# Design review: a minibinder against Chloropicon patatin

The starting design was a 68-residue minibinder that laid two helices against a largely hydrophobic, loop-rich surface of patatin from Chloropicon.

Target sequence: MAVVTRGRGEGEVLRGRTTSTSCSTSSLRRGRRGAGRCRCRARGGKPPPPETGEEGGTTTAVTCDLVLSSGFLAFASHAGFLKGCEGMRIKGIMGTSAGAITGSLFSAGYSAEDILRETTRDPPWKLLRPNLFFWEGLFCLDAVVERMRELLPATFEELTEVDFACAVLSSEGAYTVVDSGALPEAVVASAAIPFLFKKVEIPGREDEGPFADGGARERVGLAPWRERVRASRSGDPPLALVHLIQRSFGPFSGNDDMSSVQETHYSQVTSPKSGVTLLSLGDYEKQYEEARARTKARIADLGQQAPRRVKSKKKV

Starting binder: SQAREEAFDQQFIRLAYEWFDLRGNMTRGEFKALYDALIDAFKRFAKGEEDAAFDILDDVEEKLKDFQ

Predicted complex (target, then binder):
Amino acid sequence: MAVVTRGRGEGEVLRGRTTSTSCSTSSLRRGRRGAGRCRCRARGGKPPPPETGEEGGTTTAVTCDLVLSSGFLAFASHAGFLKGCEGMRIKGIMGTSAGAITGSLFSAGYSAEDILRETTRDPPWKLLRPNLFFWEGLFCLDAVVERMRELLPATFEELTEVDFACAVLSSEGAYTVVDSGALPEAVVASAAIPFLFKKVEIPGREDEGPFADGGARERVGLAPWRERVRASRSGDPPLALVHLIQRSFGPFSGNDDMSSVQETHYSQVTSPKSGVTLLSLGDYEKQYEEARARTKARIADLGQQAPRRVKSKKKV
Amino acid sequence: SQAREEAFDQQFIRLAYEWFDLRGNMTRGEFKALYDALIDAFKRFAKGEEDAAFDILDDVEEKLKDFQ
Repeated sequence: MAVVTRGRGEGEVLRGRTTSTSCSTSSLRRGRRGAGRCRCRARGGKPPPPETGEEGGTTTAVTCDLVLSSGFLAFASHAGFLKGCEGMRIKGIMGTSAGAITGSLFSAGYSAEDILRETTRDPPWKLLRPNLFFWEGLFCLDAVVERMRELLPATFEELTEVDFACAVLSSEGAYTVVDSGALPEAVVASAAIPFLFKKVEIPGREDEGPFADGGARERVGLAPWRERVRASRSGDPPLALVHLIQRSFGPFSGNDDMSSVQETHYSQVTSPKSGVTLLSLGDYEKQYEEARARTKARIADLGQQAPRRVKSKKKV
Repeated sequence: SQAREEAFDQQFIRLAYEWFDLRGNMTRGEFKALYDALIDAFKRFAKGEEDAAFDILDDVEEKLKDFQ
């Protein structure tokens, strides 16, 4: 509780108020496009001391990375997970498919509620277009790309508050973690499910493209995220919170099997498949609230189960 | 009706994958005809013509057997 009050107390809703390009009014209307670019992560100023109960102690929000799995149209579940993570200090986000869409919006400064609203504005079929070249997939995602260009900054580099990456497959089928350059196109490419959707081109990566959903190879992305983080950061990585959306059919379930993950510095929240269809949004408010509740419960359990030093095993 | 939406979605997506997987066994005309039928079924369902949409999917499913 005391840790949360500090993070919430400075929870200026826009958090993205920054100096250079200024937080233009477009960030308010376009859902944080300018906010991502305007944010200054390197604010040398020292935060106020954290408060715990009577102000005697020092507490800080727990720092974590988030890993958002693929999940067919699982936007509301991921938004609920993000809501449940409020009070944490989120340093980085790895997203795959629906996790890339929701994770990129959060990284651009949208609240969980904004993400829910934006991803439930229209039933999915209104954003799907038949392909002129139908052998490239059943639908194209051009309308989704246009929507994401309206909502997101043009580049990953404009995301100044959160270290965001997403997972795609190259035209040769190589699993690729994208963390630089054209942001909206990479995010939508991460959701381009093979055969259902036409692959998506990413400007500046034409030699590797077009790109498909990384979840066809790896639905979660924890290990690839950690590999990237170790290459780009100093120090030990923080706790990773993984939001896994279950799949219901067997032949493709192996891509979300966490039993092969050898890392132990993570915690997992599992949500059922979304129940959303191409034709309707389902009960997205229920999906949101249940994911939020599961996430809050898991975070509370982490606070109670913090590992003890092995001093207590001196008898051994 | 949510049950019907889920049933349609499952059949539609399954048939779309089968259609695409079997593309090497079809002429371009056969492939396009089944594409057009899949899209027609999807549009009809979205407009509330659910029985007609299911009938189209059932026909696509039967025709796909010729290429397996």

Every structure and binding outcome here came from computation, and none was measured.

On binder helix 1, Phe8, Phe12 and Ile13 covered a patch formed by target Phe72, Leu138, Phe139, Leu278 and Leu279. Farther along, Tyr17, Trp19 and Phe20 met an aromatic group comprising target Phe134, Trp135 and Phe195. Binder Glu5 hydrogen-bonded to target Ser280, and binder Asp9 to the backbone of target Leu278.

Helix 2 set Phe31 against target Phe134 and Trp135, and Phe42 among target Trp125, Phe139, Leu278 and Leu279. Between them, binder Tyr35 hydrogen-bonded to the target backbone at Asn131 and Leu138.

Each mutant carried one or two swaps in the working design, meaning the best binder up to that point.

## Asp9 to Gly

With Gly replacing Asp9 on helix 1, the mutant was a weaker predicted binder than the start. It lost the hydrogen bond to target Leu278 and only grazed Thr277. Glycine's flexibility may also have unsettled the helix.

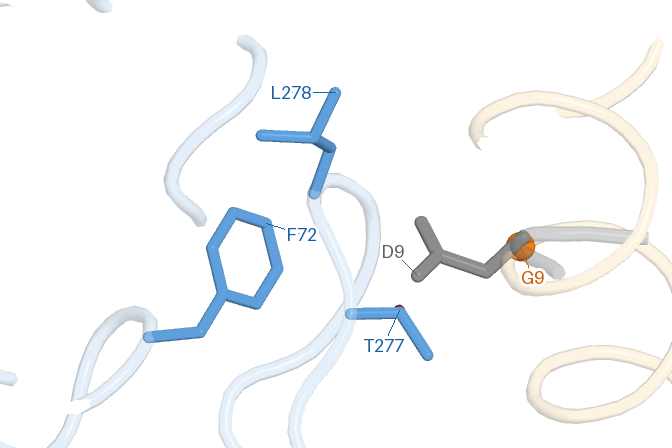
Asp9 to Gly, with the old side chain in gray, the new residue in orange, and target Phe72, Thr277 and Leu278 in blue. The close-ups each come from a single predicted structure, whose polar contacts are dashed; some don't hold up in repeat predictions, and the text doesn't count them.

## Lys32 to Arg

The mutant bearing Lys32 to Arg was modelled to engage the target less tightly than the working design. Both side chains were positively charged and reached from helix 2 to target Phe134, so the contacts did not explain the decline.

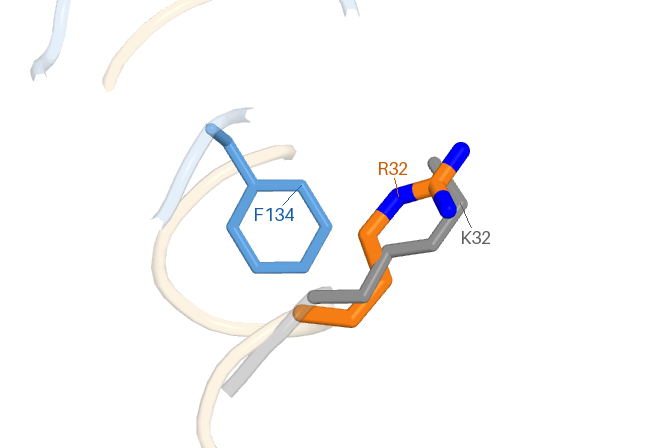
Lys32 to Arg beside target Phe134.

## Phe20 to Glu and Ala46 to Ile

With Phe20 to Glu and Ala46 to Ile, binding was expected to be about as tight, and the working design stayed. Glu20 kept contact with target Phe195 but lost Trp135, while Ile46 met target Trp125 as alanine had. Binder Arg23 newly leaned on Trp135 and hydrogen-bonded to its backbone, perhaps offsetting the missing ring.

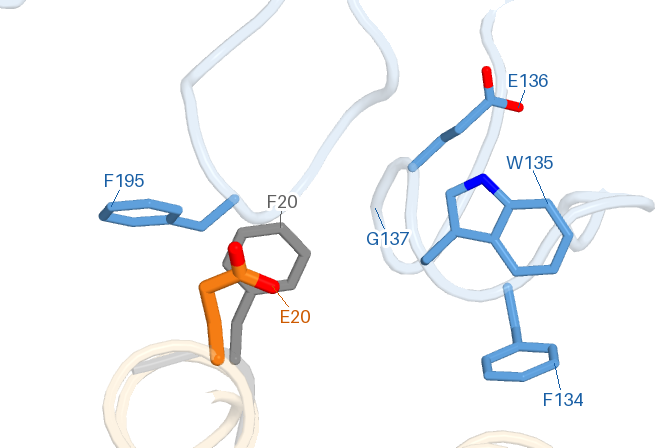
Phe20 to Glu with target Phe134, Trp135 and Phe195.

## Asp9 to Gln

The predicted effect of Asp9 to Gln on affinity was detrimental. The longer amide kept the hydrogen bond to target Leu278 and also reached Phe72, but binder Ile13 lost contact with Leu278. That lost packing may have outweighed the added reach.

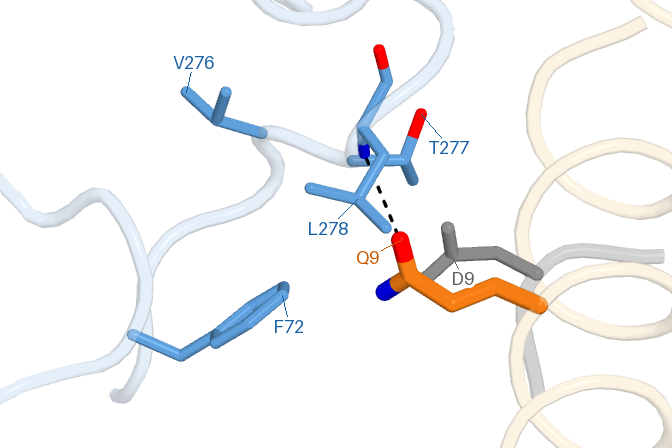
Asp9 to Gln among target Phe72, Thr277 and Leu278.

## Tyr17 to Ile and Tyr35 to Asn

Tyr17 to Ile with Tyr35 to Asn gave a binder computed to be looser than the working design. Ile17 still met target Phe195. The short Asn35 kept target Phe134 but lost the packing against Leu138 and the backbone hydrogen bonds to Asn131 and Leu138. Those losses were a plausible cause, though neither swap was tested alone.

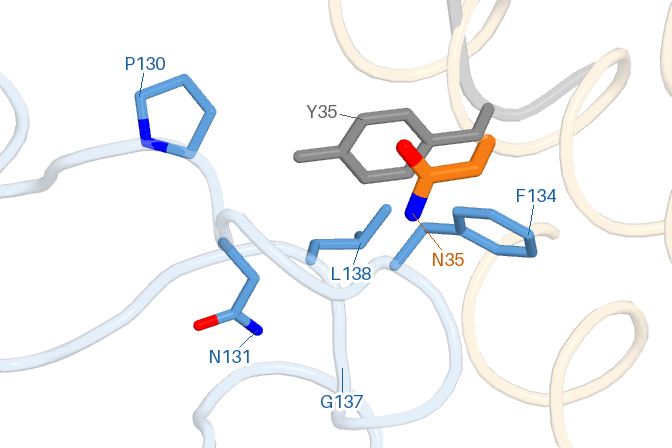
Tyr35 to Asn with target Asn131, Phe134 and Leu138.

## Tyr17 to Ile and Phe20 to Val

Pairing Tyr17 to Ile with Phe20 to Val made a far weaker predicted binder. Both smaller side chains touched target Phe195, and Ile17 added Phe252, but Val20 fell short of Trp135. Binder Phe12 also lost target Leu278. Removing two rings on neighboring helical turns may have left this aromatic surface poorly covered.

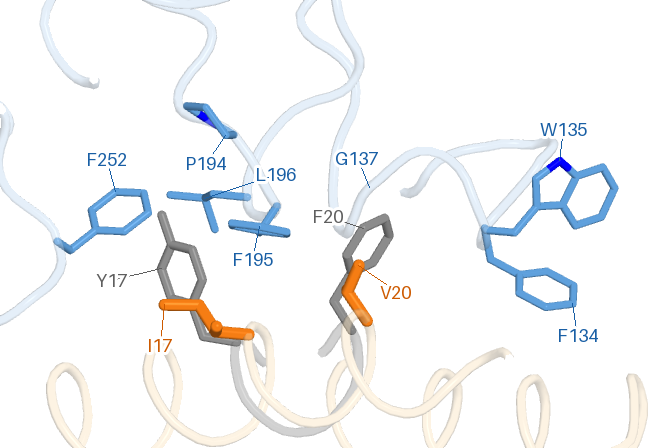
Tyr17 to Ile and Phe20 to Val near target Trp135, Phe195 and Phe252.

## Gln2 to His and Gln10 to Glu

The mutant bearing Gln2 to His and Gln10 to Glu was predicted to engage more tightly, and it became the working design. At the start of helix 1, Gln2 had only brushed target Gly275 and Gly282. His2 hydrogen-bonded to the backbone of the former and rested on the latter, where the lack of side chains could let a polar ring approach closely. Position 10 went from no stable contact to a faint one with target Phe249. The two contributions could not be separated.

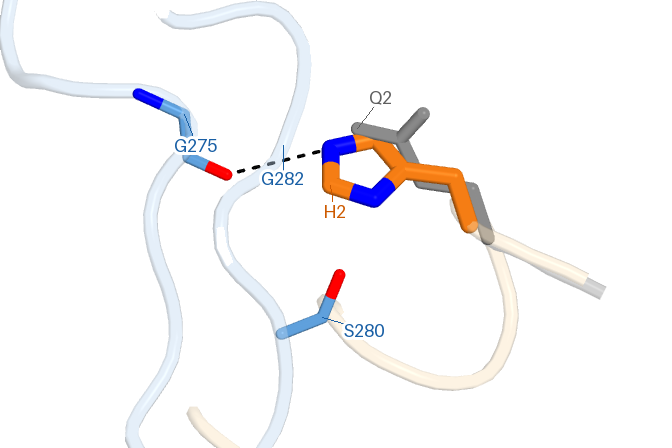
Gln2 to His with target Gly275, Ser280 and Gly282.

## Glu5 to Ala

With Glu5 to Ala, the binder was expected to bind more tightly, and the swap was carried forward. Alanine gave up the hydrogen bond to target Ser280, but binder His2 now bonded to that serine and to the backbone of target Gly282. The small, helix-favoring residue may have made room for the histidine.

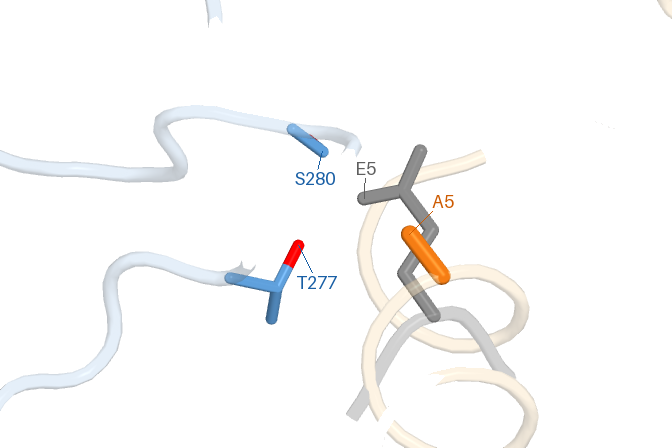
Glu5 to Ala beside target Thr277 and Ser280.

## Glu6 to Ser

Little effect on affinity was predicted for Glu6 to Ser, which was not kept. Glutamate had lain against target Thr277, whereas serine only skimmed it and Gly275, suggesting that this helix 1 contact contributed little.

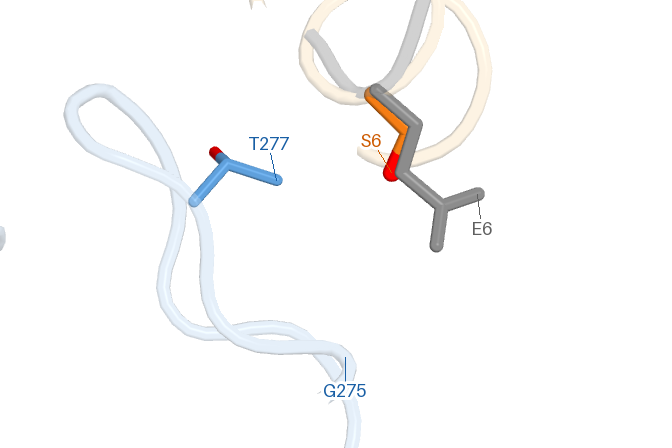
Glu6 to Ser near target Gly275 and Thr277.

## Asp9 to Asn and Phe31 to Tyr

Asp9 to Asn with Phe31 to Tyr was computed to be on par with the working design and was not adopted. Asn9 preserved the contact with target Thr277 and the bond to Leu278, and Tyr31 still met target Phe134 and Trp135. Both swaps largely conserved shape, which probably explained the tolerance.

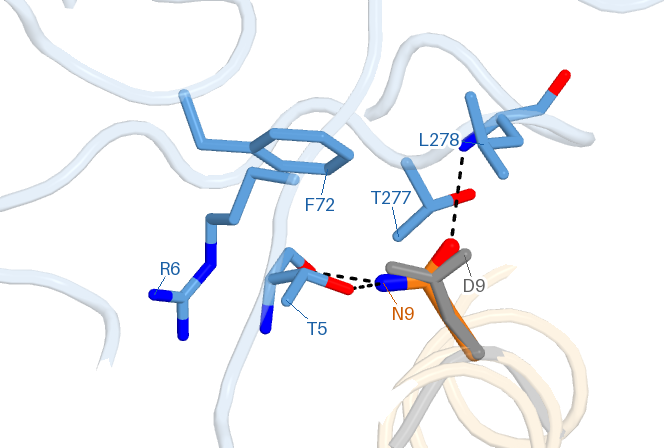
Asp9 to Asn with target Phe72, Thr277 and Leu278.

## Glu6 to Asp and Lys43 to Arg

The mutant with Glu6 to Asp and Lys43 to Arg was a weaker predicted binder. Position 6 still lay against target Thr277, and position 43 on helix 2 still only grazed target Pro130, so the contacts offered no explanation. Aspartate's lower helix propensity was one possibility.

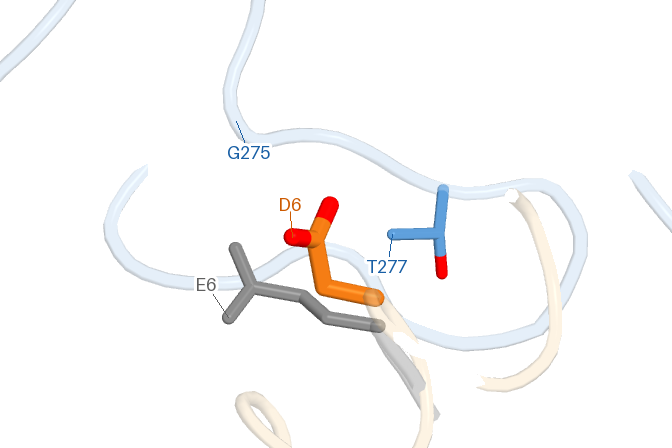
Glu6 to Asp near target Gly275 and Thr277.

## Asp9 to Gln and Arg28 to Met

The mutant bearing Asp9 to Gln and Arg28 to Met was modelled to engage more tightly and became the working design. Gln9 again added target Phe72 while keeping Thr277 and the Leu278 bond. On helix 2, Arg28 had scarcely reached target Trp135, whereas Met28 settled against both Phe134 and Trp135, a natural setting for a flexible, nonpolar chain.

Asp9 to Gln alone had fared worse earlier, but positions 2, 5 and 10 had changed since, so the gain could not be assigned to methionine alone.

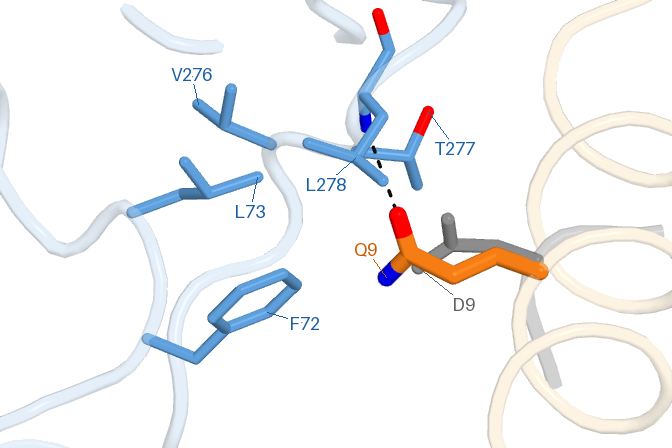
Asp9 to Gln among target Phe72, Leu73, Thr277 and Leu278.

## Phe8 to Val and Gln9 to His

With Phe8 to Val and Gln9 to His, the binder was expected to bind far less tightly. Phe8 had covered target Leu279, while valine found no lasting partner. His9 kept glutamine's contacts and added packing against target Leu278. Nearby, binder His2 lost its bond to target Gly282 and binder Glu6 left target Thr277, suggesting a disturbed fit along the start of helix 1.

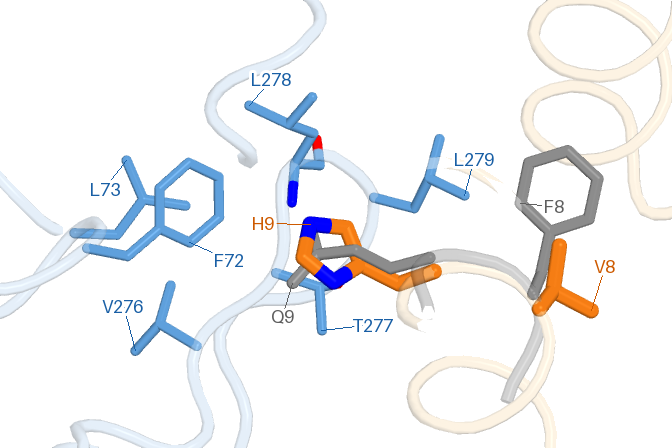
Phe8 to Val and Gln9 to His with target Phe72, Thr277, Leu278 and Leu279.

## Lys43 to Val

Lys43 to Val had about no predicted effect on affinity, and lysine stayed. Its glancing contact with target Pro130 disappeared, consistent with a position at the edge of the interface.

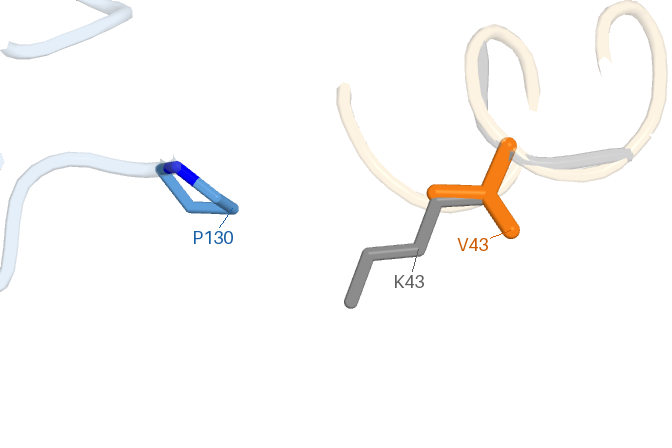
Lys43 to Val near target Pro130.

## Gln9 to His

Gln9 to His alone gave a binder computed to be looser than the working design. The bond to target Leu278 survived, but binder Glu6 lost target Thr277 and binder Ile13 lost target Phe72, perhaps because the rigid ring crowded its neighbors. The decline was smaller than with Phe8 to Val included, implying that losing Phe8 had carried its own cost.

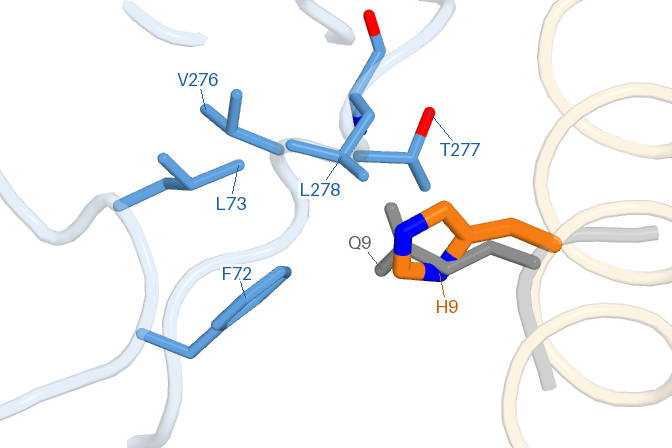
Gln9 to His among target Phe72, Thr277 and Leu278.

## Ile13 to Leu and Ala46 to Thr

Ile13 to Leu with Ala46 to Thr made a comparable predicted binder, and neither swap was kept. Leu13 retained target Phe72 and added Leu196, while Thr46 stayed against target Trp125. Each replacement seemed able to fill its predecessor's packing role.

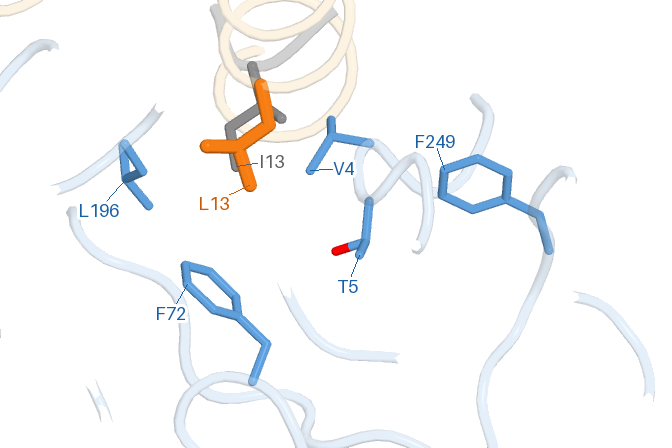
Ile13 to Leu with target Phe72, Leu196 and Phe249.

## Gln9 to Val and Phe31 to Lys

The mutant bearing Gln9 to Val and Phe31 to Lys was predicted to engage less tightly. Val9 touched target Thr277, Leu278 and Leu279 but lost Phe72 and had no polar group for the backbone bond. Lys31 kept target Phe134 but lost Trp135, and put a charge beside the aromatic patch. Either swap could have been responsible.

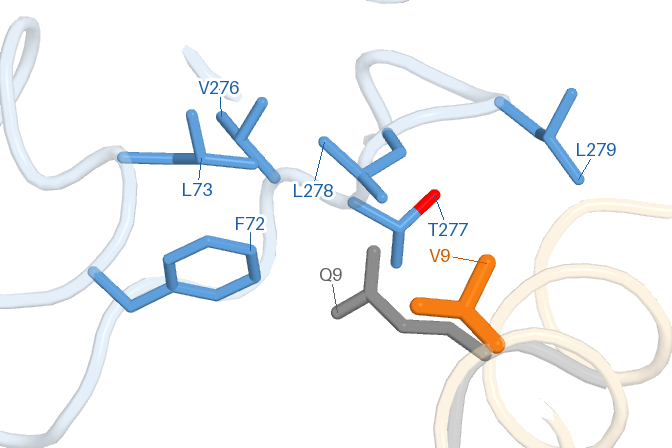
Gln9 to Val with target Phe72, Thr277, Leu278 and Leu279.

## The final design

The best design overall was the one formed by adding Asp9 to Gln and Arg28 to Met to the earlier Gln2 to His, Gln10 to Glu and Glu5 to Ala. It ranked far above the start in predicted binding, and its interface was modelled with confidence.

Final binder: SHARAEAFQEQFIRLAYEWFDLRGNMTMGEFKALYDALIDAFKRFAKGEEDAAFDILDDVEEKLKDFQ

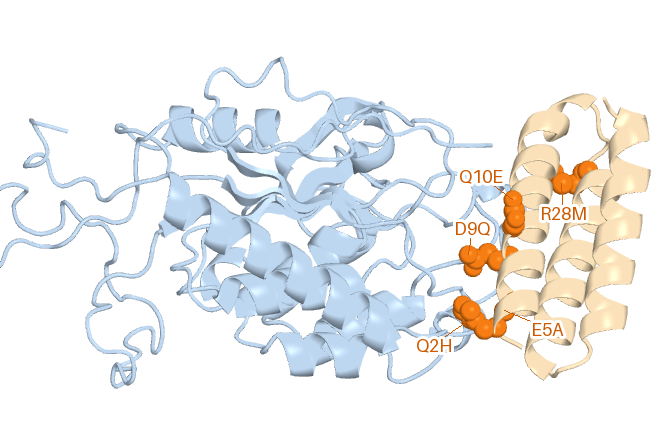
The final complex, with the target in pale blue, the binder in pale orange and the side chains that differ from the start as orange spheres.

## What this target wants from a binder

The predictions favored broad hydrophobic coverage, fastened by hydrogen bonds to the target's loop backbones. Binder Phe8, Phe12 and Phe42 supplied rings for the leucine-rich patch, although the latter two were never varied. Binder Tyr17, Trp19, Phe20, Met28 and Phe31 supplied large aromatic or nonpolar side chains for target Phe134, Trp135 and Phe195.

The favored polar anchors on the binder were Tyr35, His2 with a small alanine nearby at position 5, and a side chain at position 9 able to bond to the backbone of target Leu278. That bond alone was not enough: histidine made it and fared worse, and glutamine came out ahead only in a later design alongside Met28. Binder position 46 accepted Ile or Thr in paired swaps.

The predictions argued against Gly or His at binder position 9, against shrinking Phe8, and against shrinking Tyr17 together with Phe20 or Tyr35. Val9 with Lys31 was also disfavored. Even charge-conserving swaps, Arg32 alone or Asp6 with Arg43, lowered predicted affinity while their own contacts looked unchanged.